# Side-chain preferences of a nanobody against a bacterial DUF86 protein

The site considered here, on a bacterial DUF86 domain-containing protein, poses a problem of mixed chemistry. Its largely helical surface sets methionine, isoleucine and leucine side chains among carboxylates and arginines. A binder has to cover the nonpolar groups while leaving their charged neighbours either in water or paired with suitable partners.

The target sequence is: MRKDDLVRLRHMLDAAREAIGFVQCKRREDLDRDRLLVLGLVKAVEIIGEAAYQTSEEMRRQVPEIPWEDIIGMRHRLVHAYFDINLDILWNTIQEDLPPLVSTLERVLRKEQDH

The starting nanobody (VHH), of 121 residues, is: QVQLQESGGGLVQPGGSLRLSCAASGFEVYYSEMSWVRQAPGKGLEVVSDIQPRSGSTYYADSVRGRFTISRDNAKNTLYLQMNSLKPEDTAVYYCAKINETLFPPRRVYRGPGTQVTVSS

Predicted complex (target, then binder):
């Protein structure tokens, strides 16, 4: 496994954990009135997408349970929709897609650490 | 946890009315796309009606347009389907569904166990 890929997986993991932490004890309606929170979530998701974009094809084939193309496409959508992002979709992504991604990334990175 | 529980089904004669309810917990109906879907005996799933988050814009299948009305009570976190002028072909199990669109992976659908509606003379 390439060292560059491991760094990118670590960046995805750290950003995903951070986004989950930002919404701890929050409700969907909090996004309507807390612009700093929204910007932090958008930035965290952008980091995940950029790191996924830079991950090699070899690494992507090794972890096919990660939806690489959807994550990469997400980055492009977010970059152009910074002030017009759908907050319902953002909230649902953080709540439902990031925890499984964290679990997968933790498993992959733990396996390489034991190497 | 997302939980959905339908109620209000039963046996009714043609031309009658029923009101289905869906109690939701673990999320806010107001911020969610919600649907009623049905499965008639030996058939696949059919989307009967849909209500969009926030705006409350509605959709109806051609087979029920003008007869069924989807609505929600955000204070009770409950979705409704008012069914009027019922026909034998409306006989089905009716499911309440939460449509969850995300940036990745593509959308998920959460549904309840369903409630039986039988229209028979």

Residues are numbered sequentially along each chain, not by an antibody scheme. All structures and binding effects here are model predictions, and experiments might show otherwise.

In the starting complex, CDR3 makes most of the contacts. Its Leu103 and Phe104 lie against a nonpolar patch around target Met74, while binder Asn100, Thr102, Arg108 and Tyr110 engage the acidic pair of target Glu96 and Asp97. In CDR1, Glu28 forms a salt bridge with target Arg27, and Tyr31 rests on target Arg28 and Glu29. Arg54 of CDR2 lies near the like charge of target Arg28. Each variant is made from, and compared with, the current lead.

## CDR2 and the nonpolar patch

The predicted verdict on R54H + F104M is improved binding, and this variant becomes the current lead. Binder His54 removes the positive charge beside target Arg28 and instead packs against and hydrogen-bonds to target Asp88. Binder Met104 keeps the phenylalanine's contacts with target Pro67, Ile71, Met74 and Asp97, exchanging Thr93 for Asp70. Elsewhere, binder Tyr31 loses a hydrogen bond to target Asp32. Relief of repulsion and the fit of a more flexible side chain may both help, but their shares cannot be separated.

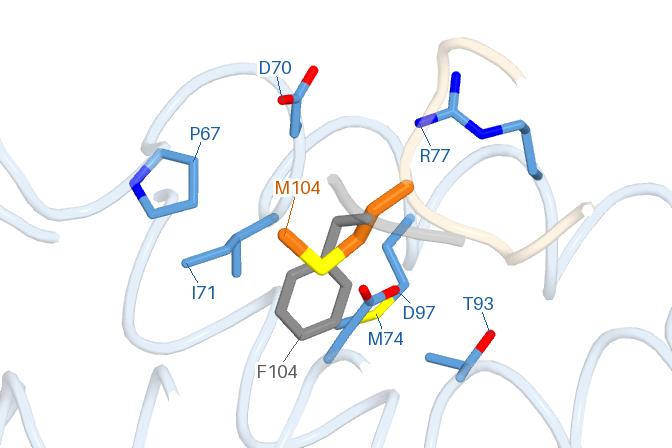
F104M is shown with the old side chain in gray, the new one in orange and target residues, including Pro67, Asp70, Ile71 and Met74, in blue. Only one of the repeated predictions is pictured each time, with dashes for its possible hydrogen bonds; only those that persist from model to model count as bonds in the text.

H54K is assessed as a loss in modelled binding, so His54 stays. Lysine forms a salt bridge with target Asp88, but gives up the histidine's packing and returns a positive charge to the neighbourhood of target Arg28. In this background, the new ion pair apparently does not repay those costs.

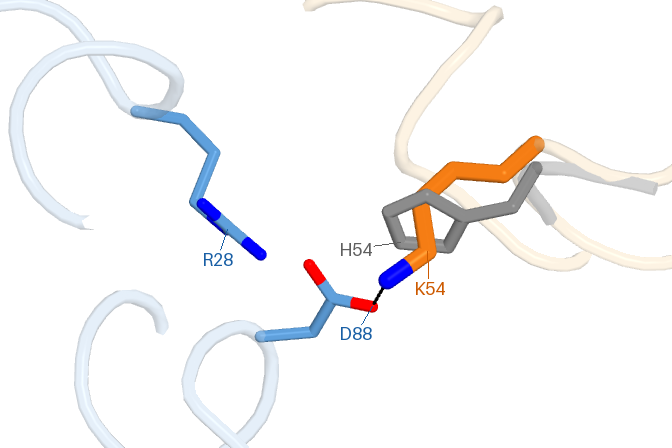
H54K is shown beside target Arg28 and Asp88.

## The centre of CDR3

Modelling T102N suggests poorer binding, and the mutation is dropped. Binder Thr102 packs against target Asn92, Thr93 and Asp97 and hydrogen-bonds to Asp97. Asparagine keeps that bond and adds one to target Glu96, but packs only against Asn92. Nearby, binder Pro105 gains contact with target Asp70, while binder Met104 leaves target Pro67. The added hydrogen bond seems not to compensate for the altered fit of the loop.

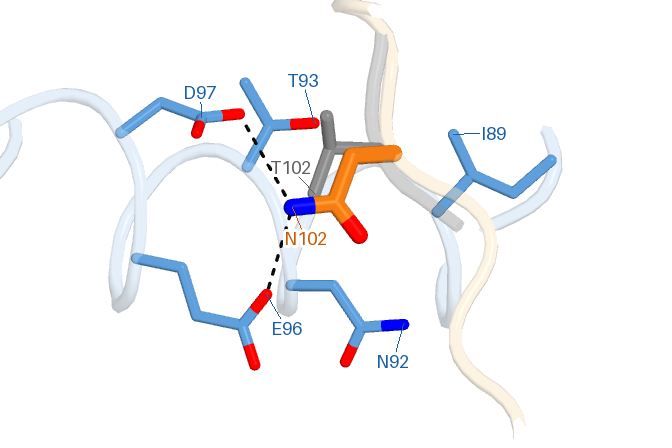
T102N is shown with target Asn92, Thr93, Glu96 and Asp97.

E101D is expected to be detrimental to binding relative to the current lead, which keeps Glu101. Both residues lie against target Ile89 and hydrogen-bond through the backbone to target Asn92. Aspartate is shorter by a methylene group, but the contacts do not explain the loss.

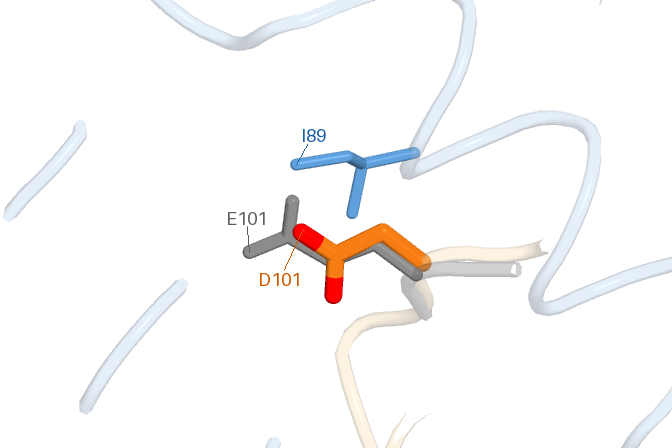
E101D is shown against target Ile89.

The binder with H54Y + L103Y is predicted to fall far below the current lead and is set aside. In the lead, His54 engages target Asp88, while Leu103 sits against target Met74, Ile89 and Thr93 and makes backbone hydrogen bonds to Arg77 and Thr93. The variant cannot be placed reliably, so its contacts are unknown. Both replacements add bulk, but neither can be blamed alone.

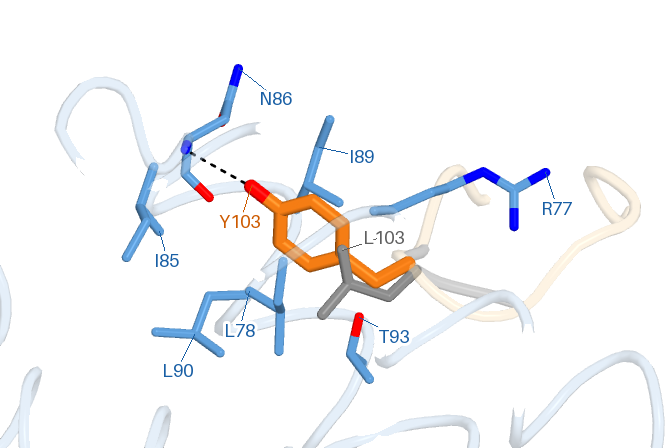
L103Y is shown among target Arg77, Leu78, Ile89, Leu90 and Thr93.

## CDR1 and the flanks of the interface

For Y31R, the computed verdict is weaker binding, and Tyr31 is retained. The tyrosine lies across target Arg28 and Glu29. Arginine forms a salt bridge with Glu29, yet still packs against Arg28, bringing like charges together. As with lysine at binder position 54, the neighbouring cation may offset the benefit of reaching a carboxylate.

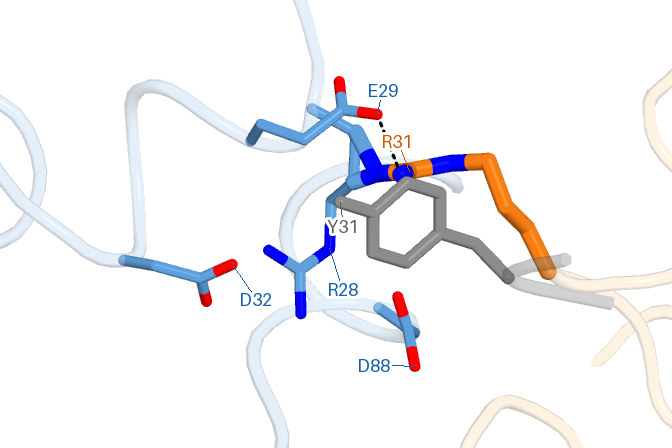
Y31R is shown with target Arg28, Glu29, Asp32 and Asp88.

Y31R + Y110N registers a large predicted loss and is not kept. Besides replacing the ring over target Arg28 and Glu29, it removes the phenol through which binder Tyr110 hydrogen-bonds to target Glu96. No dependable binding geometry emerges. Since Y31R alone costs less, Y110N probably adds harm, perhaps because asparagine is too short to reach the same partner.

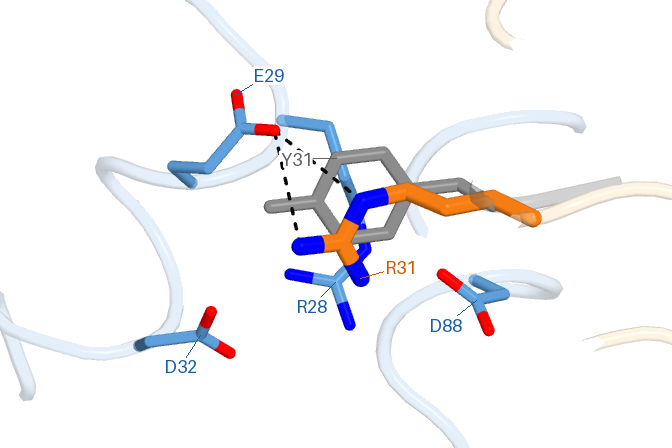
The Y31R mutation of this pair is shown near target Arg28, Glu29 and Asp32.

Evaluating H54Y + M104F suggests much poorer binding in the model, and the lead stands. The mutations replace the histidine on target Asp88 and the methionine over target Pro67, Asp70, Ile71, Met74 and Asp97, leaving the orientation of the nanobody uncertain. Phe104 is accommodated in the starting design, which differs from this variant only at position 54, so suspicion falls on Tyr54 or the combination.

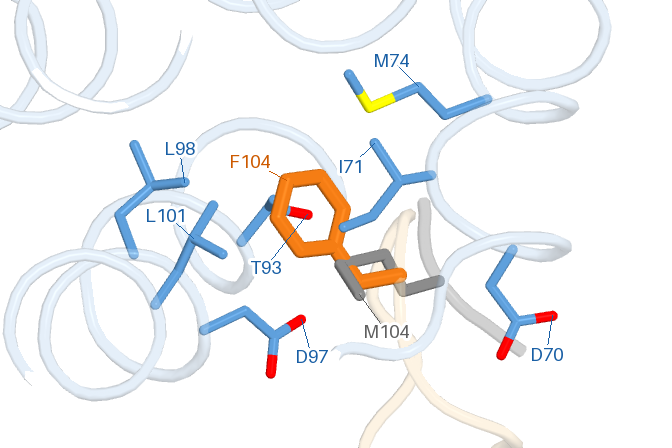
M104F is shown with target Asp70, Ile71, Met74, Thr93 and Asp97.

## CDR3 along the acidic helix

T102L + R108K is expected to be strongly detrimental to binding, and neither mutation is carried forward. Both alter partners of target Asp97, which accepts a hydrogen bond from binder Thr102 and forms a salt bridge with binder Arg108. Leucine has no hydroxyl, and lysine keeps the charge with less reach. Without a trustworthy complex, these effects cannot be traced.

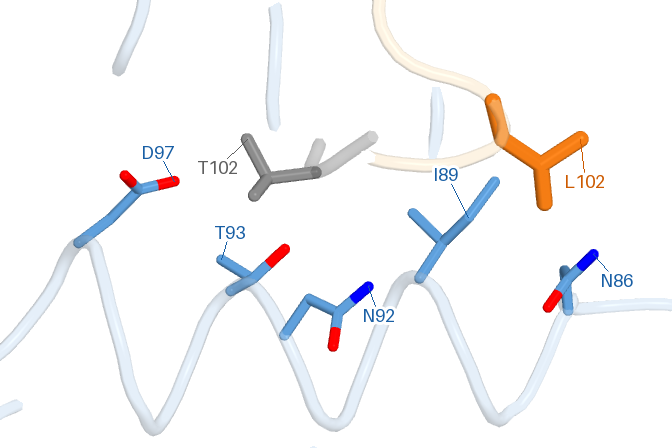
T102L is shown near target Asn92, Thr93 and Asp97, with the variant laid onto the earlier design's pose.

The binder with T102L alone is also predicted to underperform the current lead by a wide margin, and is discarded. Again there is no reliable placement, so this mutation suffices for a large loss without R108K. A plausible reading is that leucine both forfeits the hydrogen bond to target Asp97 and crowds target Asn92 and Thr93.

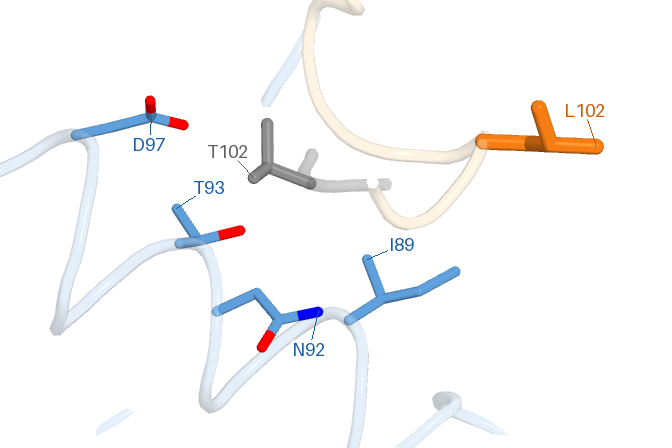
T102L is overlaid on the earlier design's pose beside target Ile89, Asn92, Thr93 and Asp97.

The modelled verdict on K98E + N100D is much worse binding, leaving the lead unchanged. In the lead, Lys98 only grazes target Asn92, and Asn100 has slight contact with target Asn92 and Glu96. The variant has no well-defined position. Placing new carboxylates near Glu96 would be expected to cause repulsion, even at positions that make little direct contact.

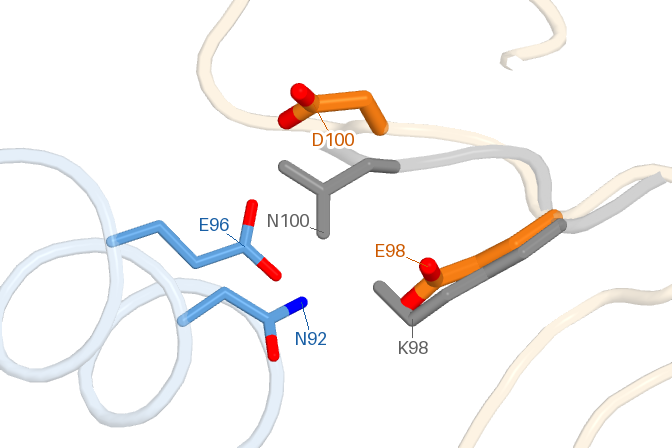
K98E + N100D is superimposed on the earlier design's pose with target Asn92 and Glu96.

N100K + T102Y is computed to be a large loss and is rejected. Lysine might complement target Glu96, which binder Asn100 scarcely reaches, but tyrosine puts a large ring where binder Thr102 fits against target Asn92, Thr93 and Asp97. The complex is too uncertain to interpret. Crowding at position 102 would agree with T102L, although the lysine may also contribute.

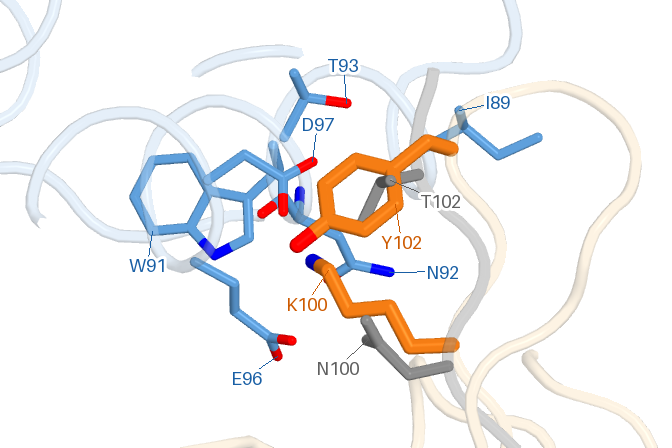
N100K + T102Y is laid onto the earlier design's pose near target Asn92, Thr93, Glu96 and Asp97.

Modelling T102S + L103I suggests essentially unchanged binding, and the lead is retained. Binder Ser102 preserves the hydrogen bond to target Asp97 but packs only against Asn92. Binder Ile103 adds packing with target Asp70, Arg77 and Leu78, and its backbone bonds to Thr93 and Asp97 instead of Arg77 and Thr93. Binder Glu28, Tyr31 and Met104 gain hydrogen bonds, while the contacts of binder Met104 with target Asp70 and binder Pro105 with target Arg77 disappear. These conservative mutations may each be tolerated, or their effects may cancel.

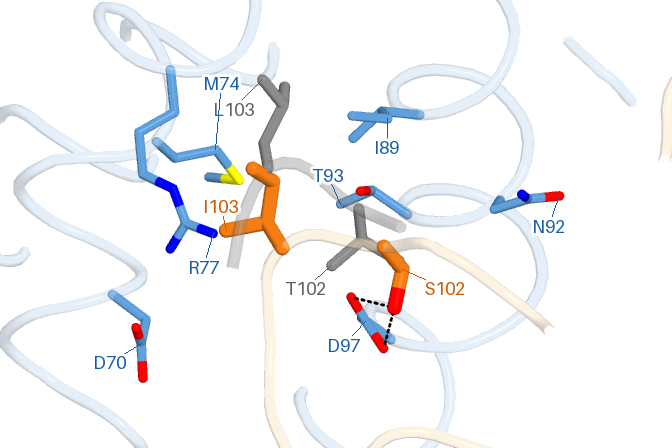
T102S + L103I is shown with target Met74, Arg77, Asn92, Thr93 and Asp97.

E28G + L103P is predicted to be highly detrimental to binding and goes no further. Binder Glu28 only brushes target Arg27 and Arg28 in the current lead, whereas binder Leu103 supplies nonpolar packing and backbone bonds to target Arg77 and Thr93. Proline lacks an amide hydrogen and restricts the backbone, making it the likelier cause, but the variant yields no credible pose and the glycine is not tested alone.

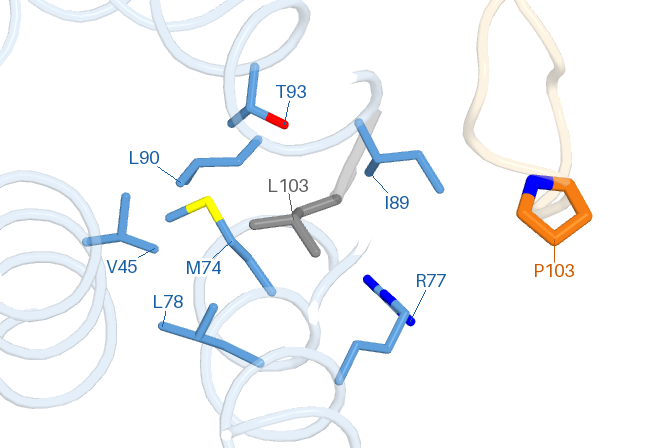
L103P is overlaid on the earlier design's pose among target Met74, Arg77, Leu78, Ile89 and Thr93.

The binder with T102V + Y110L is expected to bind far less well than the current lead and is dropped. Valine resembles threonine in shape and leucine retains some of tyrosine's bulk, but the hydroxyls that bond to target Asp97 and Glu96 are both gone. Although the new contacts cannot be assigned, the result suggests that these carboxylates need hydrogen-bond donors as well as a steric fit.

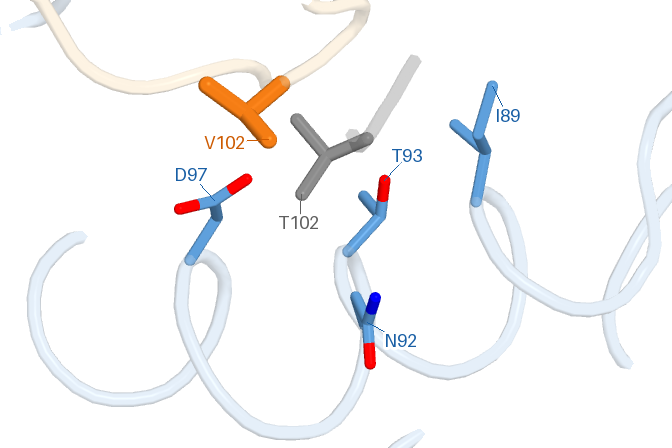
T102V is shown with target Ile89, Asn92, Thr93 and Asp97.

For N100S, the predicted verdict is improved binding, and the variant becomes the current lead. Where asparagine makes only marginal contact, binder Ser100 hydrogen-bonds to target Asn92 and Glu96. That glutamate also gains a salt bridge from binder Arg108 and packing from binder Tyr110. The smaller side chain appears to let this part of the loop settle more closely around it.

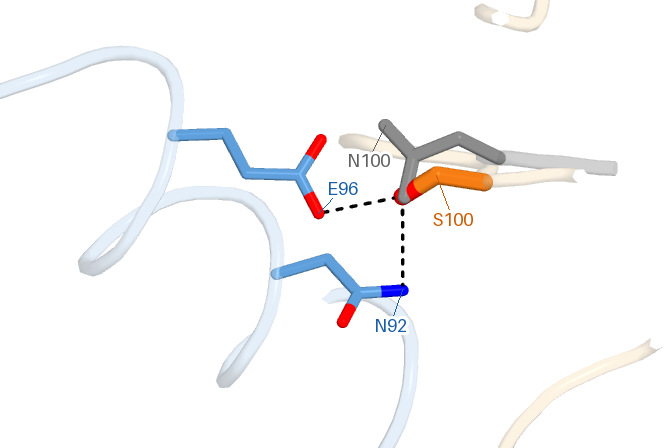
N100S is shown beside target Asn92 and Glu96.

## CDR2 and the length of CDR3

H54K + P105V is assessed as a gain in computed binding, and both mutations enter the current lead. Binder Lys54 again trades the histidine's hydrogen bond and packing on target Asp88 for a salt bridge, close to target Arg28. Binder Val105 gives up the proline's contact with target Arg77 and only skims Asp97, while binder Thr102 gains packing against target Glu96. Because H54K alone is unfavourable in the earlier lead, release of the proline's backbone constraint may be responsible. However, P105V is not isolated, and the background now includes Ser100.

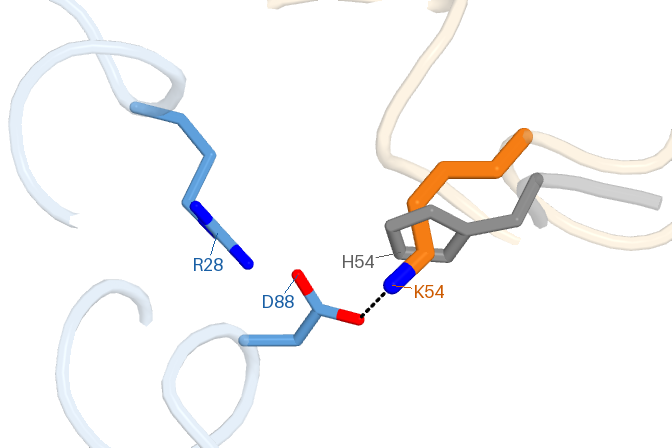
The H54K mutation of this pair is shown with target Arg28 and Asp88.

Modelling S100T + E101L suggests far poorer binding, so neither mutation is kept. Binder Thr100 touches target Asn92 and Glu96 without the serine's hydrogen bonds, and binder Thr102 loses its packing against Glu96. Binder Leu101 preserves the contact with target Ile89 and the backbone bond to Asn92. The extra methyl at position 100 may turn the hydroxyl away from its partners, though losing the charge at 101 could also matter.

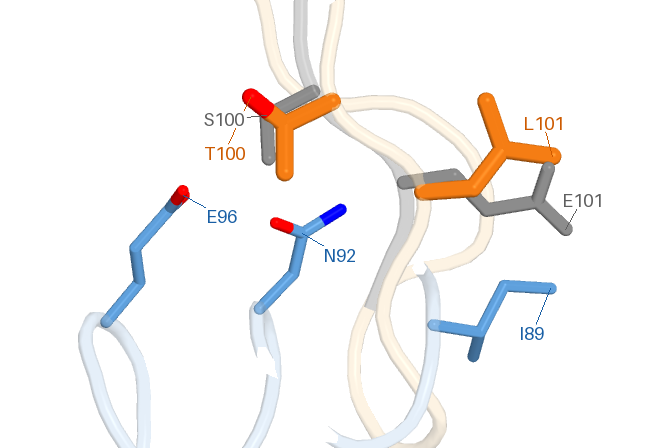
S100T + E101L is shown with target Ile89, Asn92 and Glu96.

K54Y + L103Y is expected to be detrimental to binding, and the current lead stands. Binder Tyr54 replaces the salt bridge to target Asp88 with a hydrogen bond and packing. Binder Tyr103 keeps the leucine's contacts, adds packing with target Arg77, Leu78 and Leu90, and bonds to the backbone of Asn86. Binder Tyr31 and Pro106 gain contacts with target Glu29 and Arg77, respectively. However, hydrogen bonds are lost from binder Ser100 to target Asn92 and from binder Glu28 to the backbone of target Arg28. Accommodating the rings may therefore disturb the fit elsewhere.

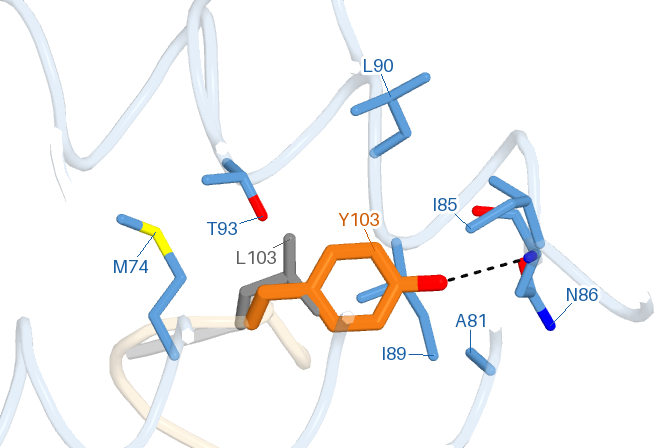
L103Y is shown among target Met74, Asn86, Ile89, Leu90 and Thr93.

## The interface as a whole

The best design of the series carries R54K + N100S + F104M + P105V relative to the start. It is predicted to bind far better than the starting nanobody, and its interface is modelled with confidence.

Its sequence is: QVQLQESGGGLVQPGGSLRLSCAASGFEVYYSEMSWVRQAPGKGLEVVSDIQPKSGSTYYADSVRGRFTISRDNAKNTLYLQMNSLKPEDTAVYYCAKISETLMVPRRVYRGPGTQVTVSS

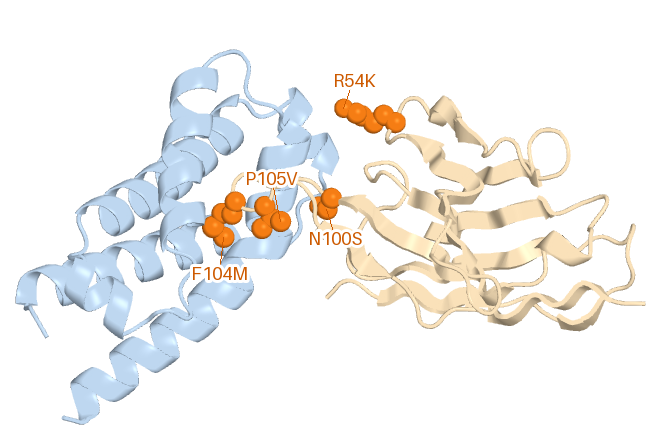
The whole final complex is shown with the target in pale blue, the binder in pale orange and the side chains that differ from the start as orange spheres.

The predictions favour a CDR3 that meets target Asn92, Glu96 and Asp97 with small hydroxyl-bearing residues: serine at binder position 100 and threonine at 102, where serine is also tolerated alongside Ile103. Around them, binder Lys98 pairs with target Glu96, binder Arg108 bridges both carboxylates, and binder Tyr110 hydrogen-bonds to Glu96. Glutamate is preferred to aspartate at binder position 101. Over the patch around target Met74, the favoured designs carry aliphatic Leu103 and flexible Met104, followed in the best design by Val105. At the edge, tyrosine is preferred to arginine at binder position 31, while position 54 can engage target Asp88 through histidine or lysine, depending on the background.

The predictions disfavour larger or nonpolar side chains at binder position 102. With less certainty, because the mutations come in pairs, they also argue against carboxylates at 98 and 100, proline or tyrosine at 103, tyrosine at 54 and removal of the phenol at 110. Overall they favour compact, well-placed hydrogen-bond donors beside aliphatic packing, and an added salt bridge or a broader contact does not by itself improve modelled binding.